A tyrosine on one strand of anthranilate synthase component II marks one end of this site, which runs past a short loop and along a helix bearing further aromatic side chains. Every structure and binding effect described here comes from computation rather than experiment.

Target: MIIIIDNYDSFTYNLYQYIGEIQPEIEVFRNDAISVEALREMKPSHIIISPGPGFPKSAGISKSVIAELGKETPILGICLGHQAIGEVFGAKVIHAETLFHGKTSMVSHNEKNLFCGIGSPFKVARYHSLVVDKENLPEELIVTARGPAGEIMALQHRKYPIFGLQFHPESIATEAGKKIIKKFLKIEK

Starting minibinder: QEFSEEERRYHELRMEILYLFHQLNRKAKSLEERKRYFREWGKKMRTAPPEQYEAFIEELRRRLQ

In silico complex, binder last:
């Protein structure tokens, strides 16, 4: 079963529809409607942390899910979820130099894992005022994509199957977004 | 690049359709019914012109009543 943790974001249902066509055993829980222990007992094959407003500290169970389940269960964090991954492993989340409210950027990437088989750079949709601070990034986190100003646009944990995307792969404006999501879903425990 | 006002309107309608579809799909009585719903509505959202979006919302609202 695939689980989406919804941080009260309308993009959650784009993810739900797209992923459900691939794997209909999918459920959505709001970040304050379920405990980490209840999620663990469901034995999810994958967990996706949705976009959402504000800072990761206000995103319900999102950080706890990453910290407690991410060692063995594949986790994809999108926008706010990406920032929550940053914070769990000791990075800072700060205001972006530029506000993105429905704009696209050309993003370069490492051509590995989630980006394997995707041309670099590529166009992505962005809806964020916060970024993971690139200064003093914890050693556990690898930068896997960068925006035009060198800002972090994707992260991966060095050891655990934990992946973060600052951009929105579920948006029609993100080139190859469905390929990225499919690549994540092929990752197994 | 910013989205036009028309693009924003159609985006909002798509999001409402998908939210209502999620509620409908929670009422599915079996995994096979969920598979049919996902295939049916996935195809609609990929192929239908935006002029049909309001009719889809009305259909989903009726089925949820």
């Amino acid at each position: 079963m695939i689980i989406i943790i919804d941080n009260y974001d309308s993009f959650t249902y784009n993810l739900y529809q797209y992923i459900g066509e691939i794997q209909p055993e999918i459920e959505v829980f709001r970040n304050d409607a379920i405990s980490v222990e209840a999620l663990r007992e469901m034995k999810p094959s994958h967990i996706i942390i949705s976009p959402g407003p504000g800072f990761p500290k206000s995103a319900g169970i999102s950080k706890s899910v990453i910290a407690e389940l991410g060692k063995e269960t594949p986790i994809l964090g999108i926008c706010l979820g990406h920032q929550a991954i940053g914070e769990v492993f000791g990075a800072k989340v700060i205001h972006a130099e530029t506000l993105f409210h429905g704009k696209t950027s050309m993003v370069s990437h490492n051509e590995k894992n989630l980006f394997c088989g995707i041309g670099s750079p590529f166009k992505v949709a962005r809806y964020h005022s916060l970024v993971v601070d690139k200064e003093n990034l914890p050693e556990e986190l690898i930068v896997t994509a960068r925006g035009p100003a060198g800002e972090i646009m994707a992260l991966q944990h060095r050891k655990y199957p934990i992946f973060g995307l600052q951009f929105h792969p579920e948006s029609i404006a993100t080139e190859a977004g469905k390929k990225i999501i499919k690549k994540f879903l092929k990752i197994e425990k | 690049q910013e989205f036009s006002e028309e693009e924003r309107r159609y985006h909002e309608l798509r999001m409402e359709i998908l939210y209502l579809f999620h509620q409908l799909n929670r009422k599915a009585k079996s995994l096979e019914e969920r598979k049919r719903y996902f295939r049916e509505w996935g195809k609609k959202m990929r192929t239908a012109p935006p002029e049909q979006y309001e009719a889809f919302i009305e259909e989903l609202r009726r089925r949820l009543q």

## Round 1

Given His11 to Glu and Met15 to Thr, the binder is predicted to bind better. Glu11, on its first helix, still rests against target Phe11 and adds a hydrogen bond to target Tyr127, whose hydroxyl suits a carboxylate. Thr15 keeps methionine's contact with target Ser10. The new bond may explain the gain, though neither change is tested alone. Both enter the working design.

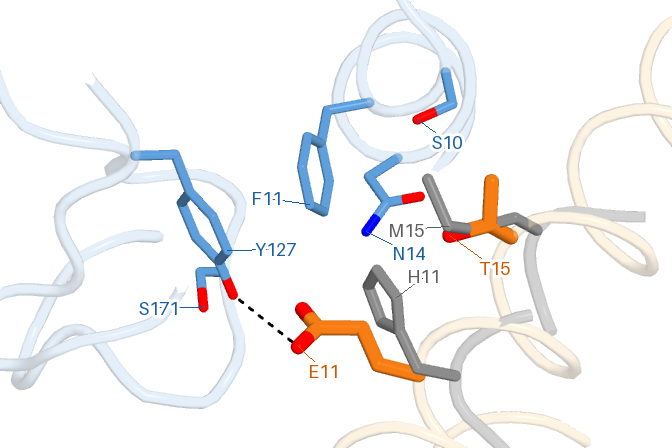
His11 to Glu and Met15 to Thr near target Ser10, Phe11 and Tyr127, with old side chains gray, new ones orange and target residues blue. Only one of the repeated predictions is pictured each time, with dashes for its possible hydrogen bonds; the text follows the consensus of the predictions, so the two can differ.

## Round 2

For Thr15 to Tyr with Phe38 to Lys, the prediction is strongly unfavorable, and no reliable pose emerges. Phe38, on the second helix, had covered target Tyr16, Gln17, Gly20, Glu21, Pro24 and Ile26. Lysine probably replaces that broad ring poorly, though Tyr15 could also crowd target Ser10.

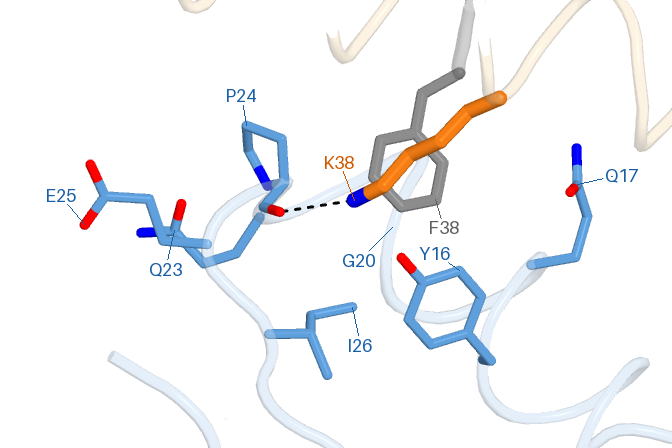
Phe38 to Lys near target Tyr16, Gly20 and Pro24.

## Round 3

The bottom line on Phe3 to Asp, Leu18 to Val and Lys43 to Arg is poorer predicted binding. Phe3, in the N-terminal loop, had bonded backbone to backbone with target Gly102 and leaned on Thr104, Tyr127 and Ala173; Asp3 holds none of this. Val18 keeps target Tyr13 but loses Asn14 and Gln17, Arg43 gives up a glancing contact, and the pose shifts.

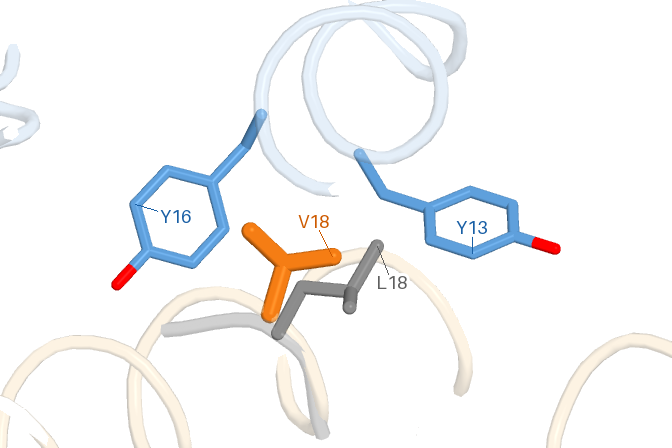
Leu18 to Val near target Tyr13 and Tyr16, with the old binder overlaid on the new pose.

## Round 4

Arg8 to Leu, Leu18 to Asp and His22 to Val are expected to leave the binder far weaker. Leu8 loses a light touch on target His101 and Gly102, while Val22 still meets target Tyr13 and Tyr16. Asp18 retains only Tyr13, and a charge against that ring may be costly.

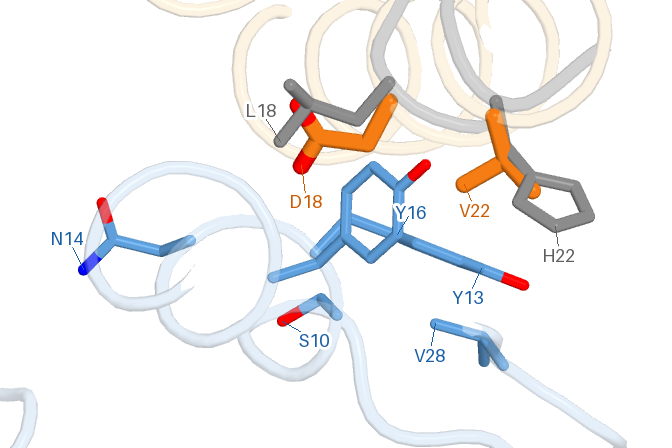
Leu18 to Asp and His22 to Val near target Tyr13, Asn14 and Tyr16, with the old binder overlaid on the new pose.

## Round 5

With Gln1 to Arg, the model expects better binding. Either residue makes a backbone hydrogen bond with target Thr104, but binder Glu2 now forms a salt bridge with target Lys103, and Glu11 packs against target Tyr127. The benefit seems indirect, perhaps a better seated N-terminus. Arg1 is carried forward.

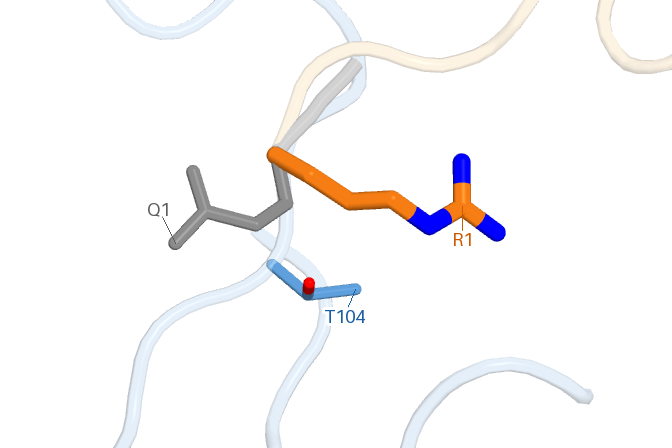
Gln1 to Arg beside target Thr104.

## Round 6

Phe21 to Val, on the first helix, is computed to be favorable. The ring had lain against target Tyr16, whereas valine only grazes Gln17. Binder Asn25 and Arg34 also lose hydrogen bonds to Tyr16, so the contacts do not explain the gain. Val21 joins the working design.

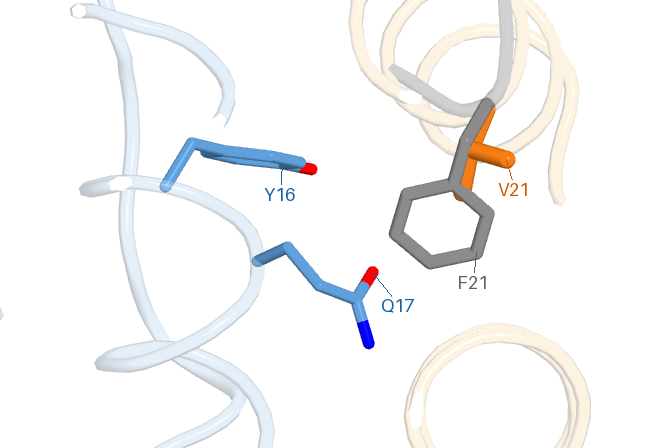
Phe21 to Val near target Tyr16 and Gln17.

## Round 7

Ala48 to Ser leaves predicted binding about the same. Neither residue at this loop position makes lasting contact with the target, and the working design keeps alanine.

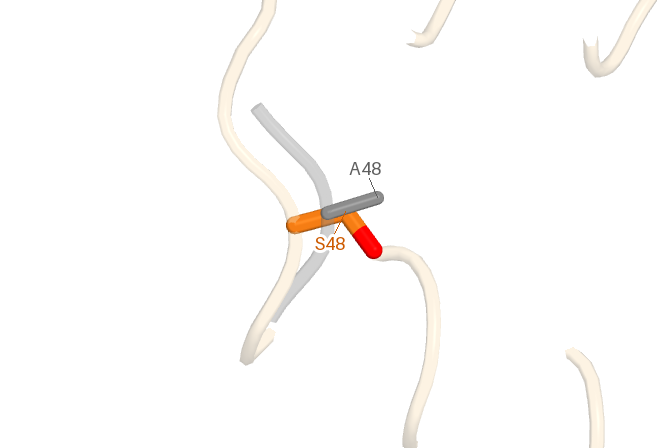
Ala48 to Ser, with no target residue close enough to draw.

## Round 8

Phe3 to Met with Leu31 to Tyr is modelled as binding far less tightly than the working design. Tyr31 covers target Pro24 and Glu25 as leucine did, but Met3 lets go of the patch around target Gly102 and Tyr127. Nearby polar links from binder Glu2, Arg8 and Glu11 also go, suggesting that this end loosens as a unit.

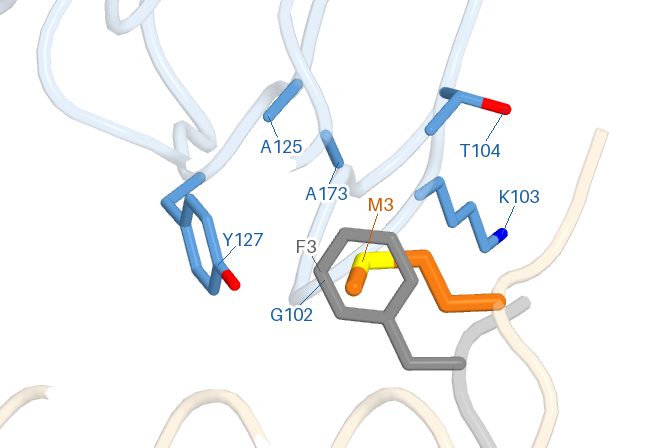
Phe3 to Met near target Gly102, Tyr127 and Ala173.

## Round 9

Given Arg1 to Gln, Phe3 to Met and Leu64 to Ile, the binder is predicted to bind worse. Gln1 loses the backbone bond to target Thr104, Met3 again disengages, and Glu2 parts from target Lys103. Position 64, on the third helix, stays out of the interface, so the N-terminal changes are the likelier cause.

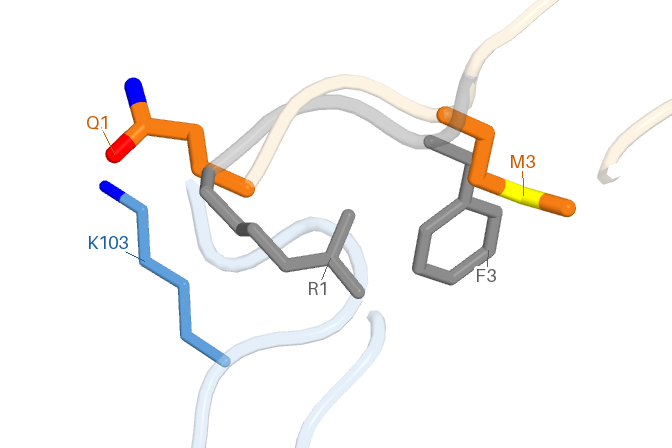
Arg1 to Gln and Phe3 to Met near target Lys103, with the old binder overlaid on the new pose.

## Round 10

Phe3 to Met alone is computed to be unfavorable. Methionine only brushes target Gly102 and Tyr127, and the backbone bond to Gly102 is gone. In this setting, a flexible chain apparently seats the loop less well than a rigid ring.

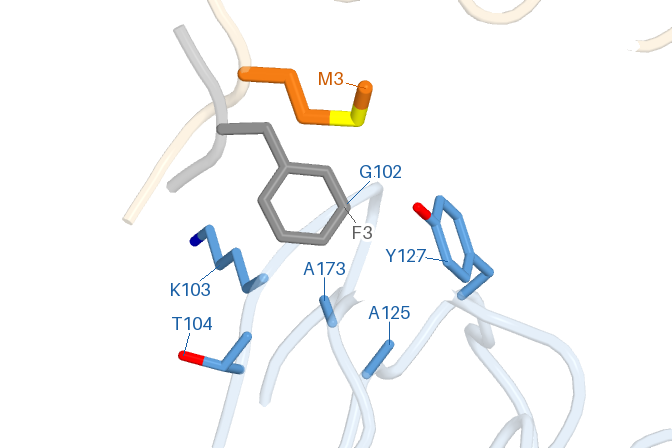
Phe3 to Met near target Gly102, Thr104 and Tyr127.

## Round 11

The verdict on Phe3 to Thr is much poorer predicted binding. Threonine keeps none of the ring's contacts, and binder Arg1 and Glu2 lose their hold on target Thr104 and Lys103. A short, polar side chain probably cannot fill this largely nonpolar spot.

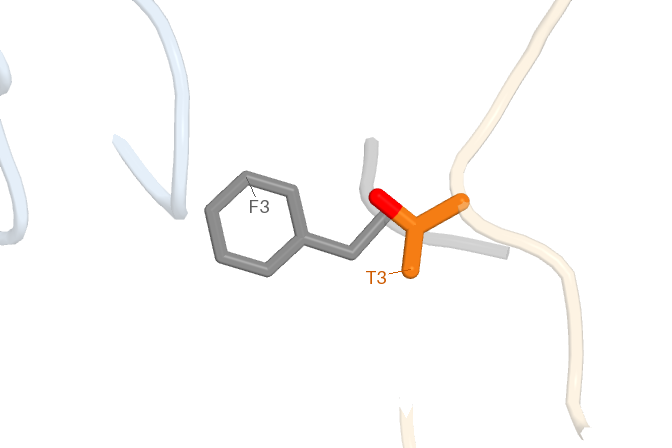
Phe3 to Thr, with the old binder overlaid on the new pose and no target residue close enough to draw.

## Round 12

Arg8 to Trp, Lys35 to Trp and Phe38 to Glu are expected to weaken binding greatly, leaving no dependable pose. Arg8 had bonded to the backbone of target His101 and Gly102, and Lys35 lay against target Pro24. A charge again replaces Phe38, now near target Glu21, although either bulky tryptophan could share the blame.

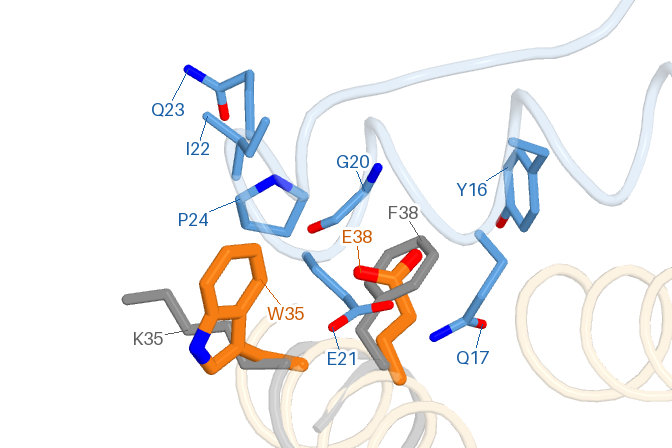
Lys35 to Trp and Phe38 to Glu near target Tyr16, Glu21 and Pro24, with the variant overlaid on the earlier pose.

## Round 13

With Asn25 to Tyr, the model expects worse binding. Tyrosine keeps the contact with target Tyr16 and adds a hydrogen bond to Gln17. However, binder Glu11 loses its bond to target Tyr127 and Leu18 leaves target Tyr13, so the larger ring may displace the first helix.

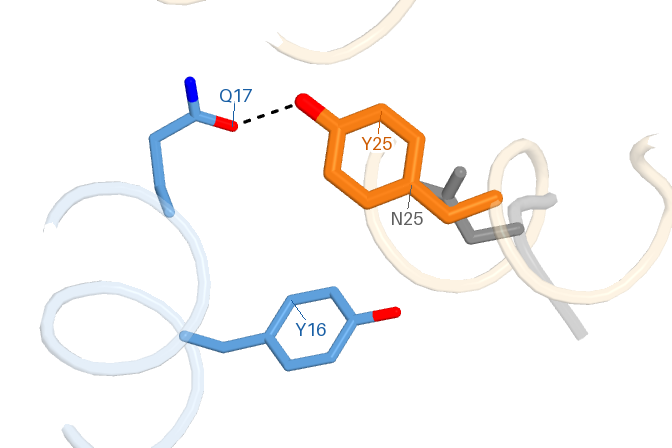
Asn25 to Tyr beside target Tyr16 and Gln17.

## Round 14

For Glu2 to Leu with Tyr19 to Arg, the prediction is unfavorable. Leu2 still touches target Lys103 but cannot pair with its charge, and the flanking backbone bonds to target Thr104 and Gly102 disappear. Arg19 meets target Tyr13 as tyrosine did, which casts more suspicion on position 2.

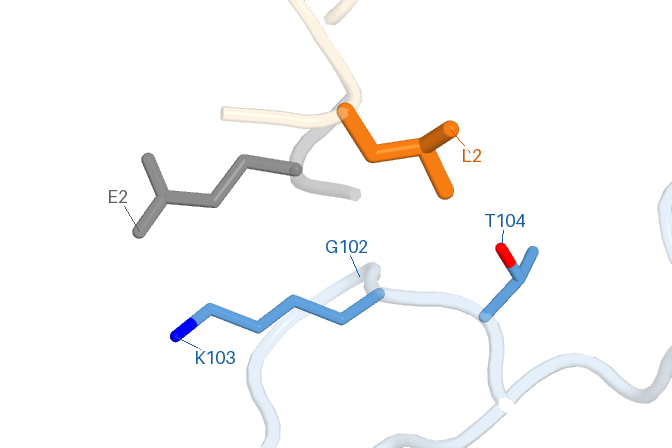
Glu2 to Leu near target Gly102, Lys103 and Thr104.

## Round 15

Glu11 to Ser with Arg14 to Lys comes down to poorer predicted binding. Serine, presumably too short, loses target Phe11 and the bond to Tyr127, while lysine drops arginine's contact with target Ile172. Either loss could matter.

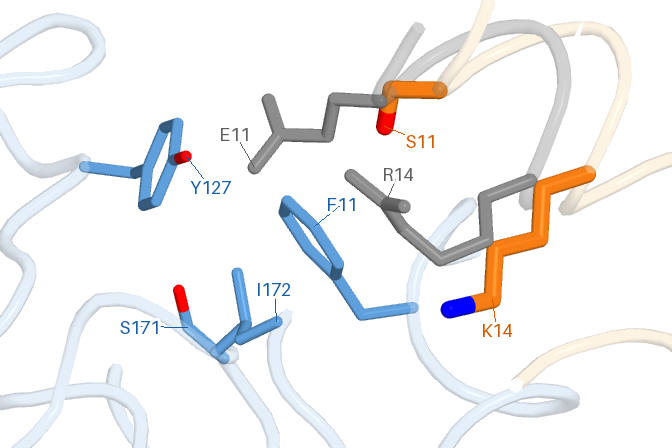
Glu11 to Ser and Arg14 to Lys near target Phe11, Tyr127 and Ile172.

## Round 16

Phe3 to Met, Leu18 to Ala and His22 to Tyr are predicted to make the binder more potent than the working design. This time Met3 keeps the backbone bond to target Gly102 and packs against Lys103, Tyr127 and Ala173. Ala18 retains target Tyr13 and Asn14 while giving up Gln17, and Tyr22 extends beyond target Tyr13 and Tyr16 to Val28. Binder Glu11 gains hydrogen bonds to target Ser171 and the Ile172 backbone.

Since Met3 alone fared worse, the helix changes probably matter, perhaps by letting that helix settle closer, but neither is isolated. All three are carried forward.

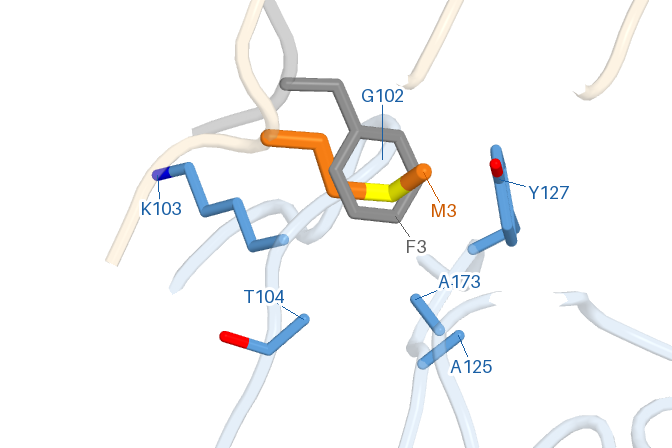
Phe3 to Met near target Gly102, Lys103, Tyr127 and Ala173.

## Round 17

Given Lys35 to Arg and Glu51 to Ser, the binder is expected to bind much as before. Arginine lies against target Pro24 just as lysine did, and position 51 stays clear of the target. Neither change is kept.

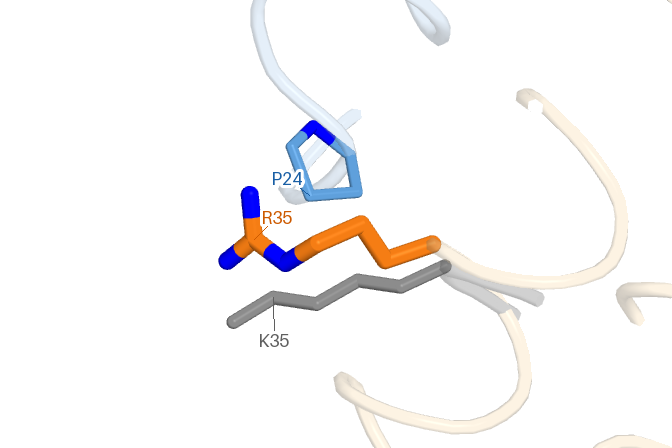
Lys35 to Arg beside target Pro24.

## Round 18

Glu11 to Arg with Arg46 to Tyr is computed to be unfavorable. Arg11 still reaches target Phe11 and Tyr127 but loses the bonds to Ser171 and Ile172, plausibly because they need an acceptor. Tyr46 trades a salt bridge with target Glu21 for packing on Tyr18 and Ile172. Binder Met3 also loses its backbone bond.

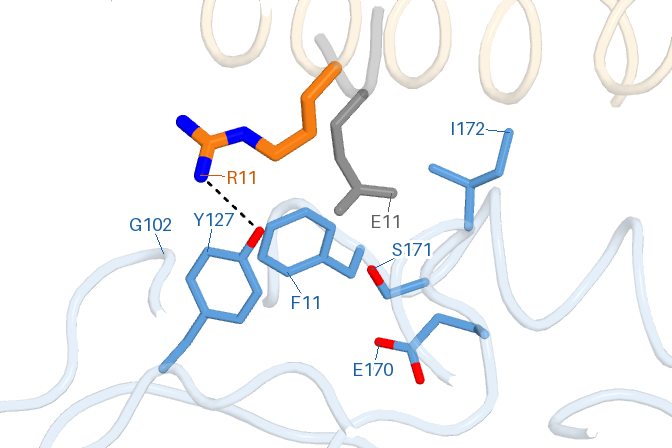
Glu11 to Arg near target Tyr127, Ser171 and Ile172.

## What the target wants

The best design is the one from round 16, predicted to bind far better than the start, with a confidently modelled interface.

Final design: REMSEEERRYEELRTEIAYLVYQLNRKAKSLEERKRYFREWGKKMRTAPPEQYEAFIEELRRRLQ

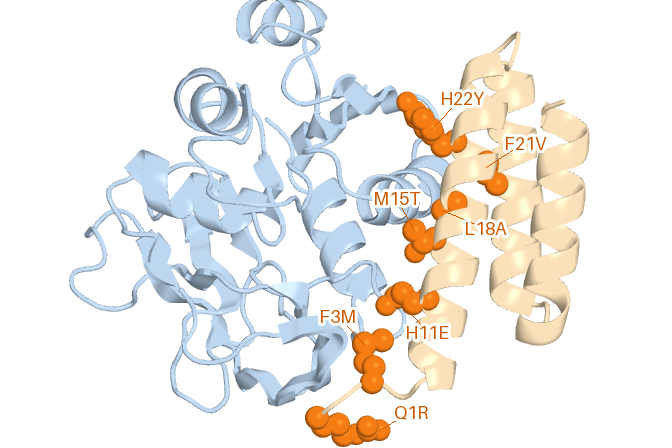
The final complex, with the target pale blue, the binder pale orange and side chains that differ from the start as orange spheres.

The predictions favor an N-terminus bonded backbone to backbone with target Gly102 and Thr104, with Arg1, an acidic Glu2 beside target Lys103, and a large nonpolar residue at position 3. Phenylalanine serves there; methionine wins only alongside Ala18 and Tyr22.

On the first helix, they favor Glu11 bonding to target Tyr127, Ser171 and Ile172, supported by Arg8 at the target's Gly102 backbone and Arg14 on Ile172. Compact Thr15, Ala18 and Val21 face the target's helix, while Tyr22 spans its Tyr13, Tyr16 and Val28. Further along, the favored design keeps aromatic Phe38 over target Gly20 and its neighbors, with Arg34 and Arg46 pairing with target Glu27 and Glu21.

The predictions argue against short polar residues at position 3 and tyrosine at 25. Less certainly, because these came with other changes, they disfavor charge at 18 or 38 and the loss of glutamate at 2 or 11.